The target is the chemotaxis protein CheW from Piscirickettsiaceae.

Target sequence: MEASVSSASTSAGNEASFVASTQAAEQVLTFVLGRETYGLDILRVQEIRGWEPPTQLPQMPHYVKGVINMRGAVIPIVDLRQRFEIGQPTYDDSTVVIITKMRATDKIEGKQIEKTIGMVVDGVSDVESVDMQQLQPAPAFSEAGQVGEQFIKGLANVAEAQSADDKMIIVLNVDALIHQGIFNQLRH

Starting minibinder sequence: MKKYTFIFYFKDGSTFRLELENITKEGIADIIEFVFENSDSLEELEVNGKTLDKEDVLYKVYKVLNQ

Predicted complex (target, then binder):
Amino acid sequence: MEASVSSASTSAGNEASFVASTQAAEQVLTFVLGRETYGLDILRVQEIRGWEPPTQLPQMPHYVKGVINMRGAVIPIVDLRQRFEIGQPTYDDSTVVIITKMRATDKIEGKQIEKTIGMVVDGVSDVESVDMQQLQPAPAFSEAGQVGEQFIKGLANVAEAQSADDKMIIVLNVDALIHQGIFNQLRH
Amino acid sequence: MKKYTFIFYFKDGSTFRLELENITKEGIADIIEFVFENSDSLEELEVNGKTLDKEDVLYKVYKVLNQ
Repeated sequence: MEASVSSASTSAGNEASFVASTQAAEQVLTFVLGRETYGLDILRVQEIRGWEPPTQLPQMPHYVKGVINMRGAVIPIVDLRQRFEIGQPTYDDSTVVIITKMRATDKIEGKQIEKTIGMVVDGVSDVESVDMQQLQPAPAFSEAGQVGEQFIKGLANVAEAQSADDKMIIVLNVDALIHQGIFNQLRH
Repeated sequence: MKKYTFIFYFKDGSTFRLELENITKEGIADIIEFVFENSDSLEELEVNGKTLDKEDVLYKVYKVLNQ
């Protein structure tokens, strides 16, 4: 009993840490955005669908492509390539929308609420296991540095099967998109 | 099947009409909040004949989400 609790505690370098590590690998959905591979927590992904033009809303920021009706929910569709100014956004058969759940604090304070947005990306790849506790900071002159520190949890290197080179994944902080990216831009 | 007609009134005097069907009360609240939070030029929104302004939206969206 005690050894098991010790492995789940904040203590470093004992059996409790080992037990947590063997069961706590987090998985990210990887996707392409511009020239790099990005990832987000797979548990946040509700649906992945191909691009179809959403219902446009007038006089919105250019990266807000519109809204869709998903079983009664009205979901805004945001083009991350345009939001982060990465490359030239195209809308073709490879273009994908990731329907993502995000946690927000409501404007009147105190309540955690759930918001859903659709993120337009260049394509989805795989699900990778990532150690979220060992993320590295993004270099200043990288695409991740261009996106902005507040939108990046960090970088992960993942060994690819049958490859000598590691795969670098930029892990997004999707909750920051609501608080500091999409909605805050229009408030002031 | 219930229709919800949204009429957007912008500061430049232009208007825009949007009809949505088969959305929940939560979906109505979500689109109202989203539009007011993301459009600097929106002055007023009308939903099925009921006029909302920005000050009303914050209070009404809160009530819908907490019912």

Each effect is judged by computation from a predicted interface, so neither structures nor outcomes are measured.

The first variant carries E37→V in helix 1 of the binder, where the glutamate forms a salt bridge with target R187. Relative to the starting design, the mutation is computed to be strongly unfavorable. The binder can no longer be placed reliably on the target. Loss of the charge pair probably contributes, as may the poor fit of a β-branched residue in a helix.

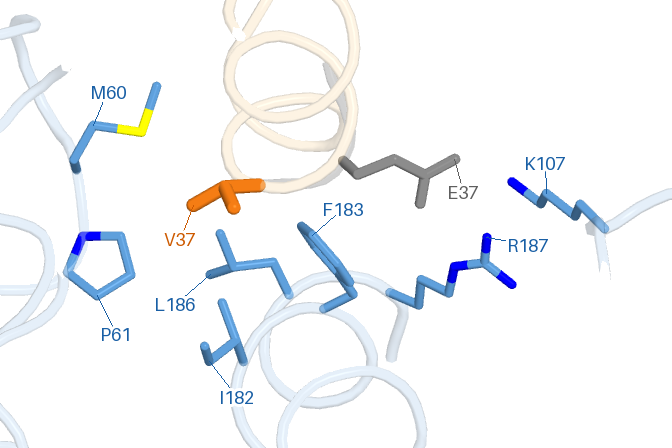
E37→V laid onto the starting pose near target F183, L186 and R187, with the old side chain in gray, the new one in orange and target residues in blue. In every panel, a dashed line is a polar contact in that particular model; some don't hold up in repeat predictions, and the text doesn't count them.

In strand 2, L18→V shortens a binder side chain that only grazes target T55 and L57. This change is computed to be highly unfavorable, and it yields no dependable binding pose. Such light contacts do not explain so large an effect; the leucine may help to pack the binder's own core.

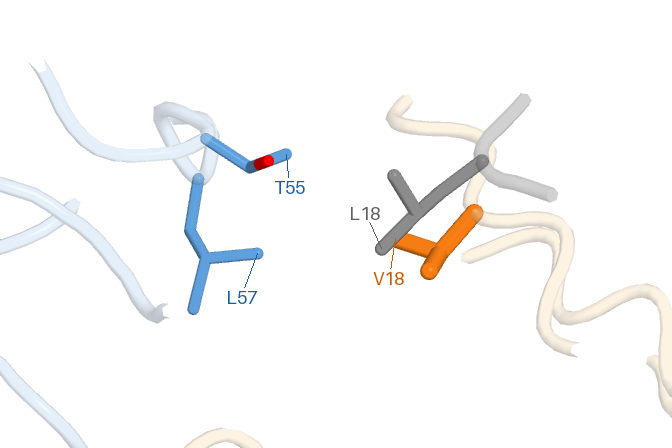
L18→V superimposed on the starting pose, beside target T55 and L57.

E37→I replaces the binder's salt-bridge partner for target R187 with isoleucine. The computed effect is unfavorable. I37 rests against target F183 and L186, but the pose shifts and binder N38 loses its contact with F183. Together with the valine variant, this suggests that a β-branched hydrophobic residue is a poor substitute for the glutamate, even when it finds new packing.

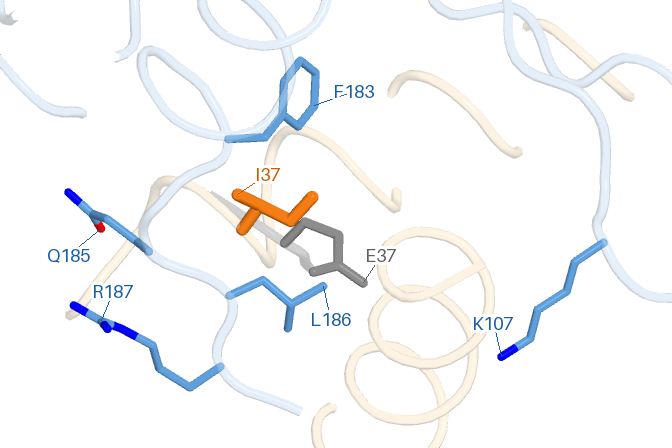
E37→I with target F183, L186 and R187.

The mutation S39→F alters a binder loop residue that hydrogen bonds to the backbone of target Q59. It is computed to be very unfavorable, leaving the arrangement of the complex uncertain. A phenyl ring cannot replace a hydroxyl group in a hydrogen bond, and it may also be too bulky for a loop lying this close to the target.

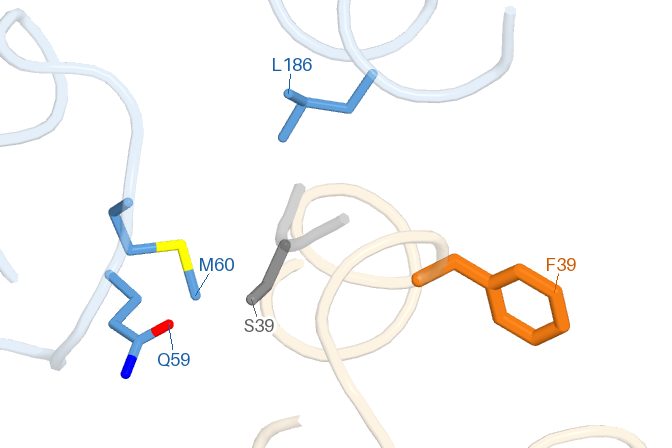
S39→F laid onto the starting pose, near target Q59, M60 and L186.

L18→K puts a positive charge in binder strand 2, where the leucine lightly touches target T55 and L57. Against the starting design, which is still the current lead, the variant is computed to be strongly unfavorable. No reliable pose emerges. Since both lysine and valine fare badly, the position may need a side chain that is nonpolar and also large enough to fill its space.

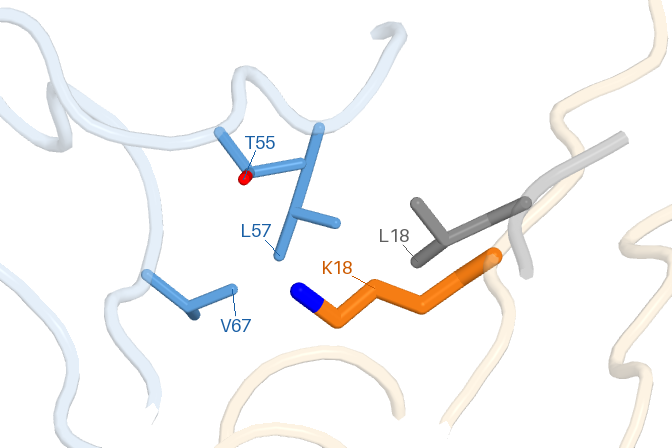
L18→K superimposed on the starting pose, with target T55, L57 and V67.

At the end of binder helix 1, N38→M exchanges a polar residue that lies against target F183. The mutation is computed to be strongly favorable, and this variant becomes the current lead. M38 keeps the contact with F183 and also reaches target P61, Y63 and I182, while binder Y62 comes to rest on target E109. The likely reason for the gain is that a long, flexible, nonpolar side chain fills this largely hydrophobic patch better than a short amide does.

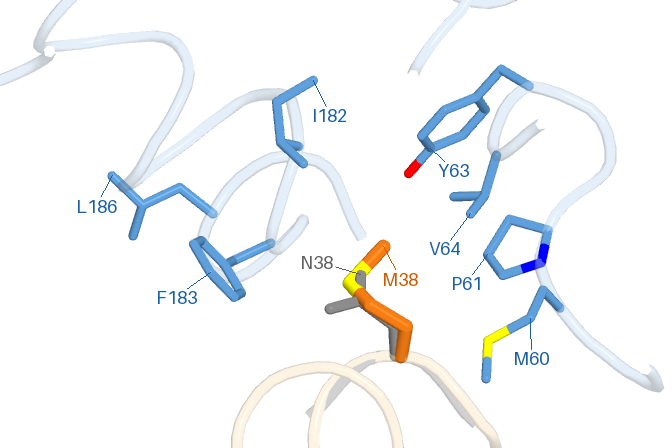
N38→M among target P61, Y63, I182 and F183.

With M38 in place, D12→A removes a carboxylate from a binder loop that just brushes target Q59. The result is computed to be neutral, and the mutation is not kept. A12 has no consistent partner on the target. Binder F8 gains packing on target P58 while binder S39 loses its hydrogen bond to the Q59 backbone, changes that may offset each other.

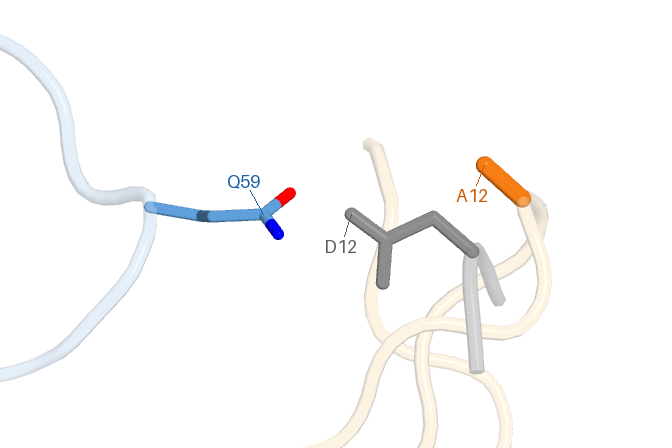
D12→A beside target Q59.

F34→K replaces a ring on binder helix 1 that sits among target L57, V64, P76 and F183. The computed outcome is severely unfavorable, with no well-defined pose. All of these target residues are nonpolar, so lysine would probably forfeit the ring's packing and bury a charge with nothing to compensate it.

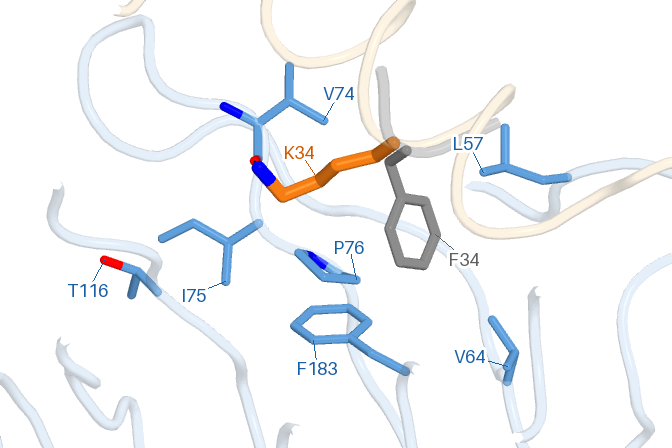
F34→K with target L57, V64, P76 and F183.

Near the start of the same helix, K25→E reverses the charge of a binder residue that has no steady contact with the target. The reversal is computed to make little difference, so the current lead keeps K25. E25 also stays clear of the target, which probably explains the tolerance, although contacts lapse between binder M38 and target I182 and between binder Y62 and target E109.

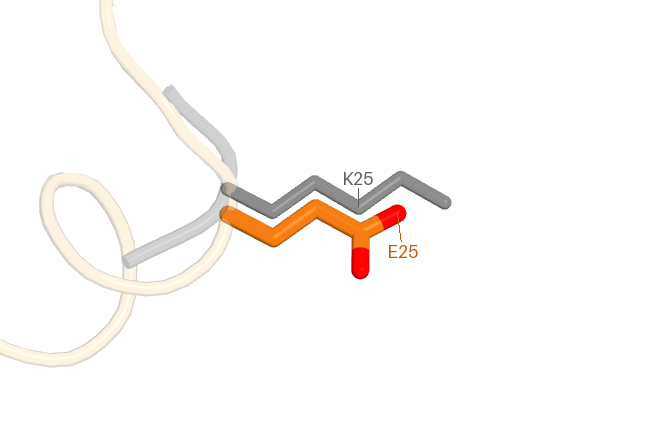
K25→E, with no target residue close enough to be drawn.

In binder strand 2, F16→Y adds a hydroxyl group to a ring that lies on target P58. This mutation is computed to be favorable and joins M38 in the current lead. Y16 stays on P58, binder F8 now meets that proline too, and binder V35 packs against target L57. Aromatic rings pair well with proline, and tyrosine preserves that pairing. No hydrogen bond from the hydroxyl to the target appears, so the benefit may come indirectly, through closer packing nearby.

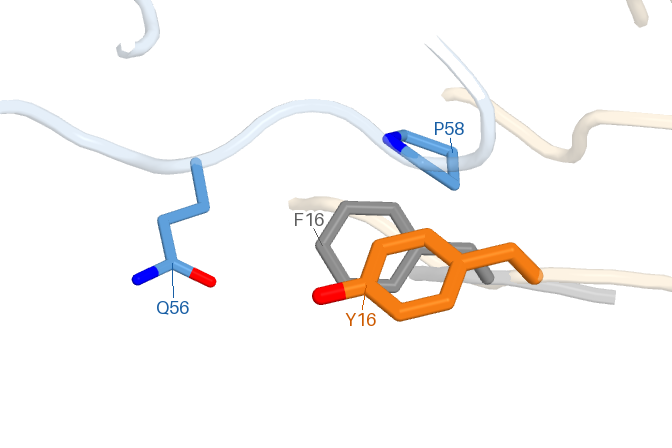
F16→Y next to target Q56 and P58.

I31→H places an imidazole in binder helix 1, where isoleucine contacts target V74. The variant is computed to be on a par with the current lead and is set aside. H31 touches target L57, V67 and V74. Binder L20 and L58 gain contacts with target V74 and K107, respectively, but binder V35 leaves target L57. The wider packing may be balanced by the cost of putting a polar ring on a nonpolar surface.

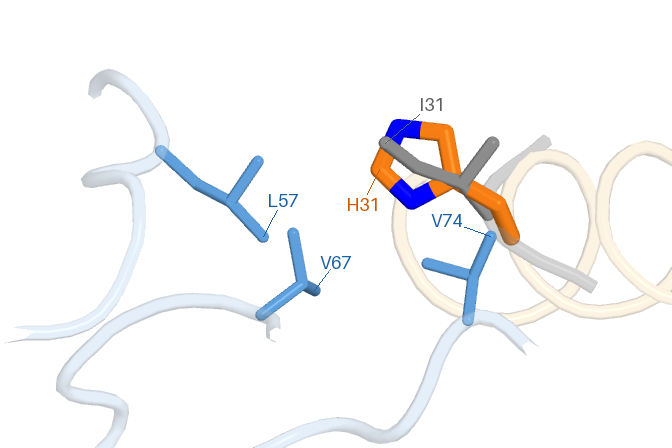
I31→H with target L57, V67 and V74.

E21→D shortens a residue of binder strand 2 whose backbone hydrogen bonds to target N69. The computed effect is neutral, and E21 is retained. Aspartate makes the same bond, as expected for an interaction that uses the main chain and depends little on side-chain length.

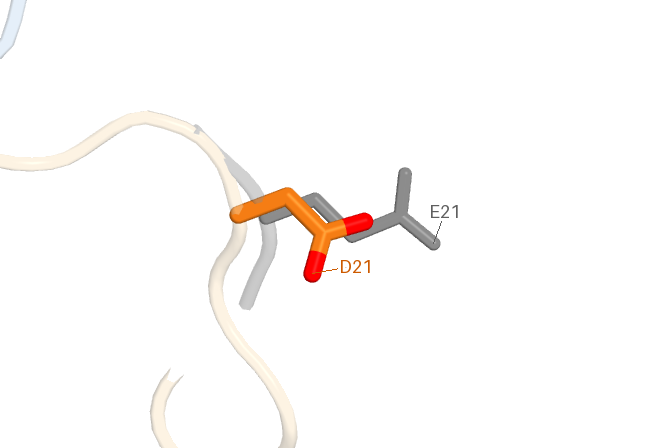
E21→D, with no target residue near enough to be shown.

The mutation I28→A trims a residue of binder helix 1 that makes no persistent contact with the target. It is computed to be favorable and is carried forward with Y16 and M38. A28 likewise has no steady target contact, but binder L20 now packs against target V74, and binder I31 extends its contacts to target V67. The effect therefore seems indirect: a small, helix-favoring residue may let the helix and the neighboring strand settle better against these valines.

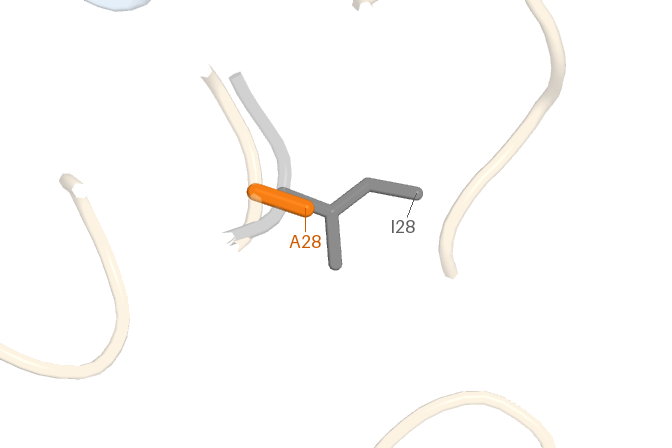
I28→A, with no target residue within drawing range.

S41→N changes a binder loop residue that hydrogen bonds to target Q59. Compared with the current lead, it is computed to be neutral and is not adopted. N41 also bonds to Q59, suggesting that either small polar side chain can serve.

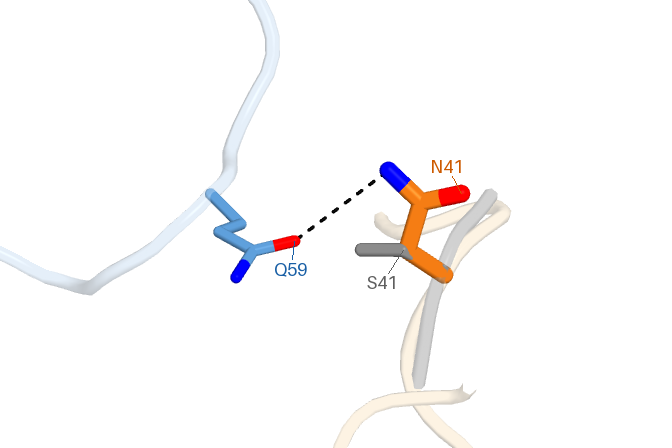
S41→N beside target Q59.

T24→H falls in the binder loop before helix 1, where threonine packs against target G72 and hydrogen bonds to its backbone through both main chain and side chain. No appreciable change is computed, and T24 stays. Histidine preserves these interactions and adds packing on target A73 and a hydrogen bond to its backbone. The additions bring no evident gain, perhaps because the main-chain pairing common to both residues matters most.

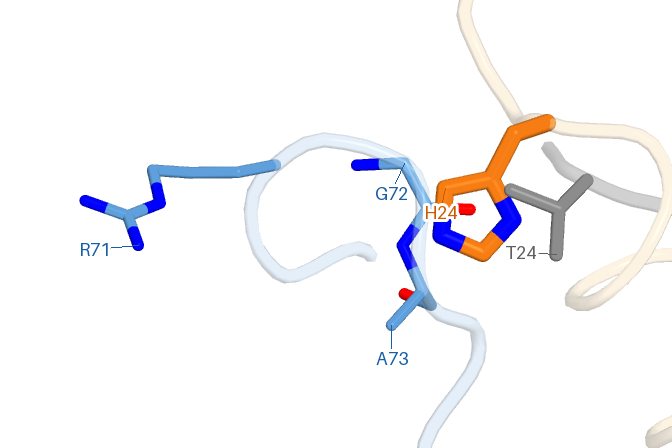
T24→H with target R71, G72 and A73.

S41→Q substitutes a longer amide for the binder serine that bonds to target Q59. The variant is computed to be about equal to the current lead, which remains unchanged. Q41 loses the hydrogen bond and only skims Q59. With serine, asparagine and glutamine faring alike, this bond probably contributes little.

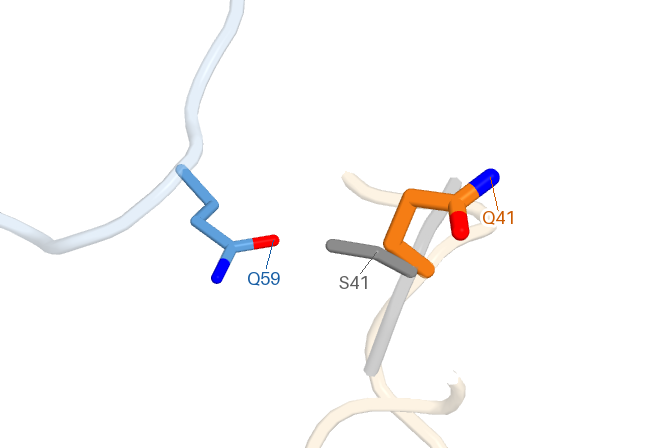
S41→Q near target Q59.

In binder helix 2, L58→W enlarges a side chain in marginal contact with target K107 and I108. The mutation is computed to be neutral and is not kept. The indole lies against K107, but packing on a flexible loop lysine, apparently at the rim of the site, may be worth little.

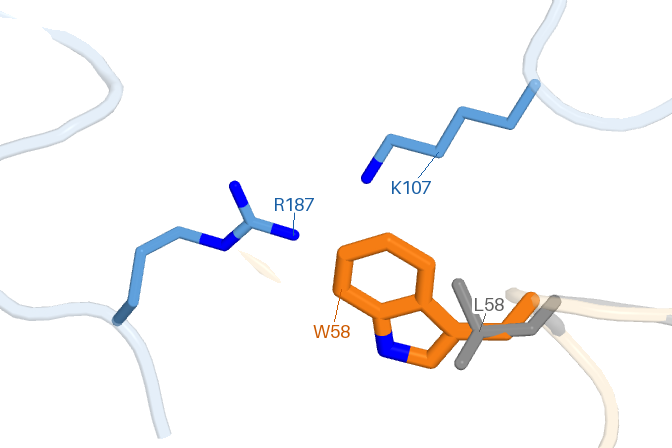
L58→W with target K107 and R187.

L18→I moves the branch point of the leucine in binder strand 2, which in the current lead grazes target T55, Q56 and L57. The computed outcome is essentially unchanged, so L18 remains. I18 packs against target L57, binder Y16 gains contact with target Q59, and binder L20 reaches target T55 and V67. In exchange, binder M38 leaves target I182 and binder S39 loses its bond to the Q59 backbone. The tolerance of isoleucine fits a need for a nonpolar side chain of leucine's size, although valine and lysine are tested only in the starting design.

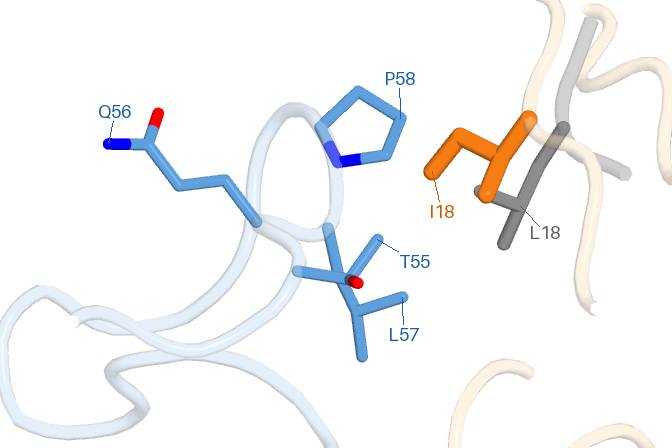
L18→I with target T55, Q56, L57 and P58.

The best design overall combines F16→Y, I28→A and N38→M. It is computed to be far more favorable than the starting design, and its interface is predicted with confidence.

Final sequence: MKKYTFIFYFKDGSTYRLELENITKEGAADIIEFVFEMSDSLEELEVNGKTLDKEDVLYKVYKVLNQ

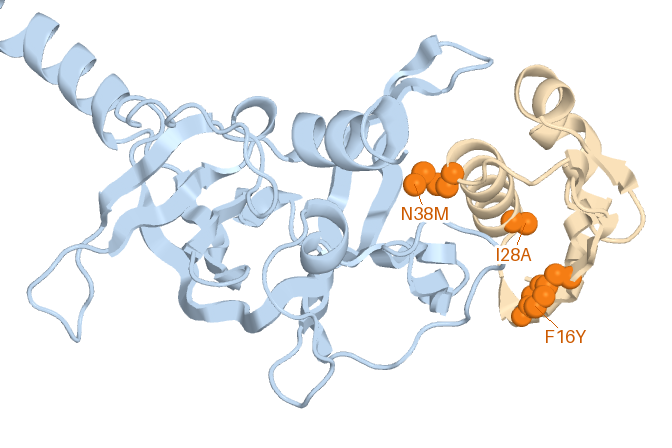
The whole final complex, with the target in pale blue, the binder in pale orange and the side chains that differ from the start as orange spheres.

The predictions favor a binder that covers the nonpolar surface of CheW with well-fitted hydrophobic side chains. Helix 1 carries much of the interface, with phenylalanine at binder position 34 against target L57, V64, P76 and F183, and methionine at 38 against target P61, Y63, I182 and F183. Aliphatic residues at binder positions 20, 23 and 31 cover target V74, and aromatic rings at 8, 10 and 16 gather on target P58, with tyrosine preferred to phenylalanine at 16. Behind these contacts, the binder does well with alanine at 28 and with leucine or isoleucine at 18.

Among the polar positions, the predictions favor keeping glutamate at binder position 37, which pairs with target R187 in the starting pose, although that bridge is not among the final design's contacts. They also favor serine at 39, beside the backbone of target Q59. Binder E33 pairs with target K115, and main-chain hydrogen bonds link binder positions 21 and 22 to target N69 and position 24 to target G72. The changes to avoid in the binder are lysine at 34, lysine or valine at 18, a β-branched hydrophobic residue at 37 and a bulky ring at 39. The mutations tried at binder positions 12, 21, 24, 25, 31, 41 and 58 make little computed difference, even where they add contacts.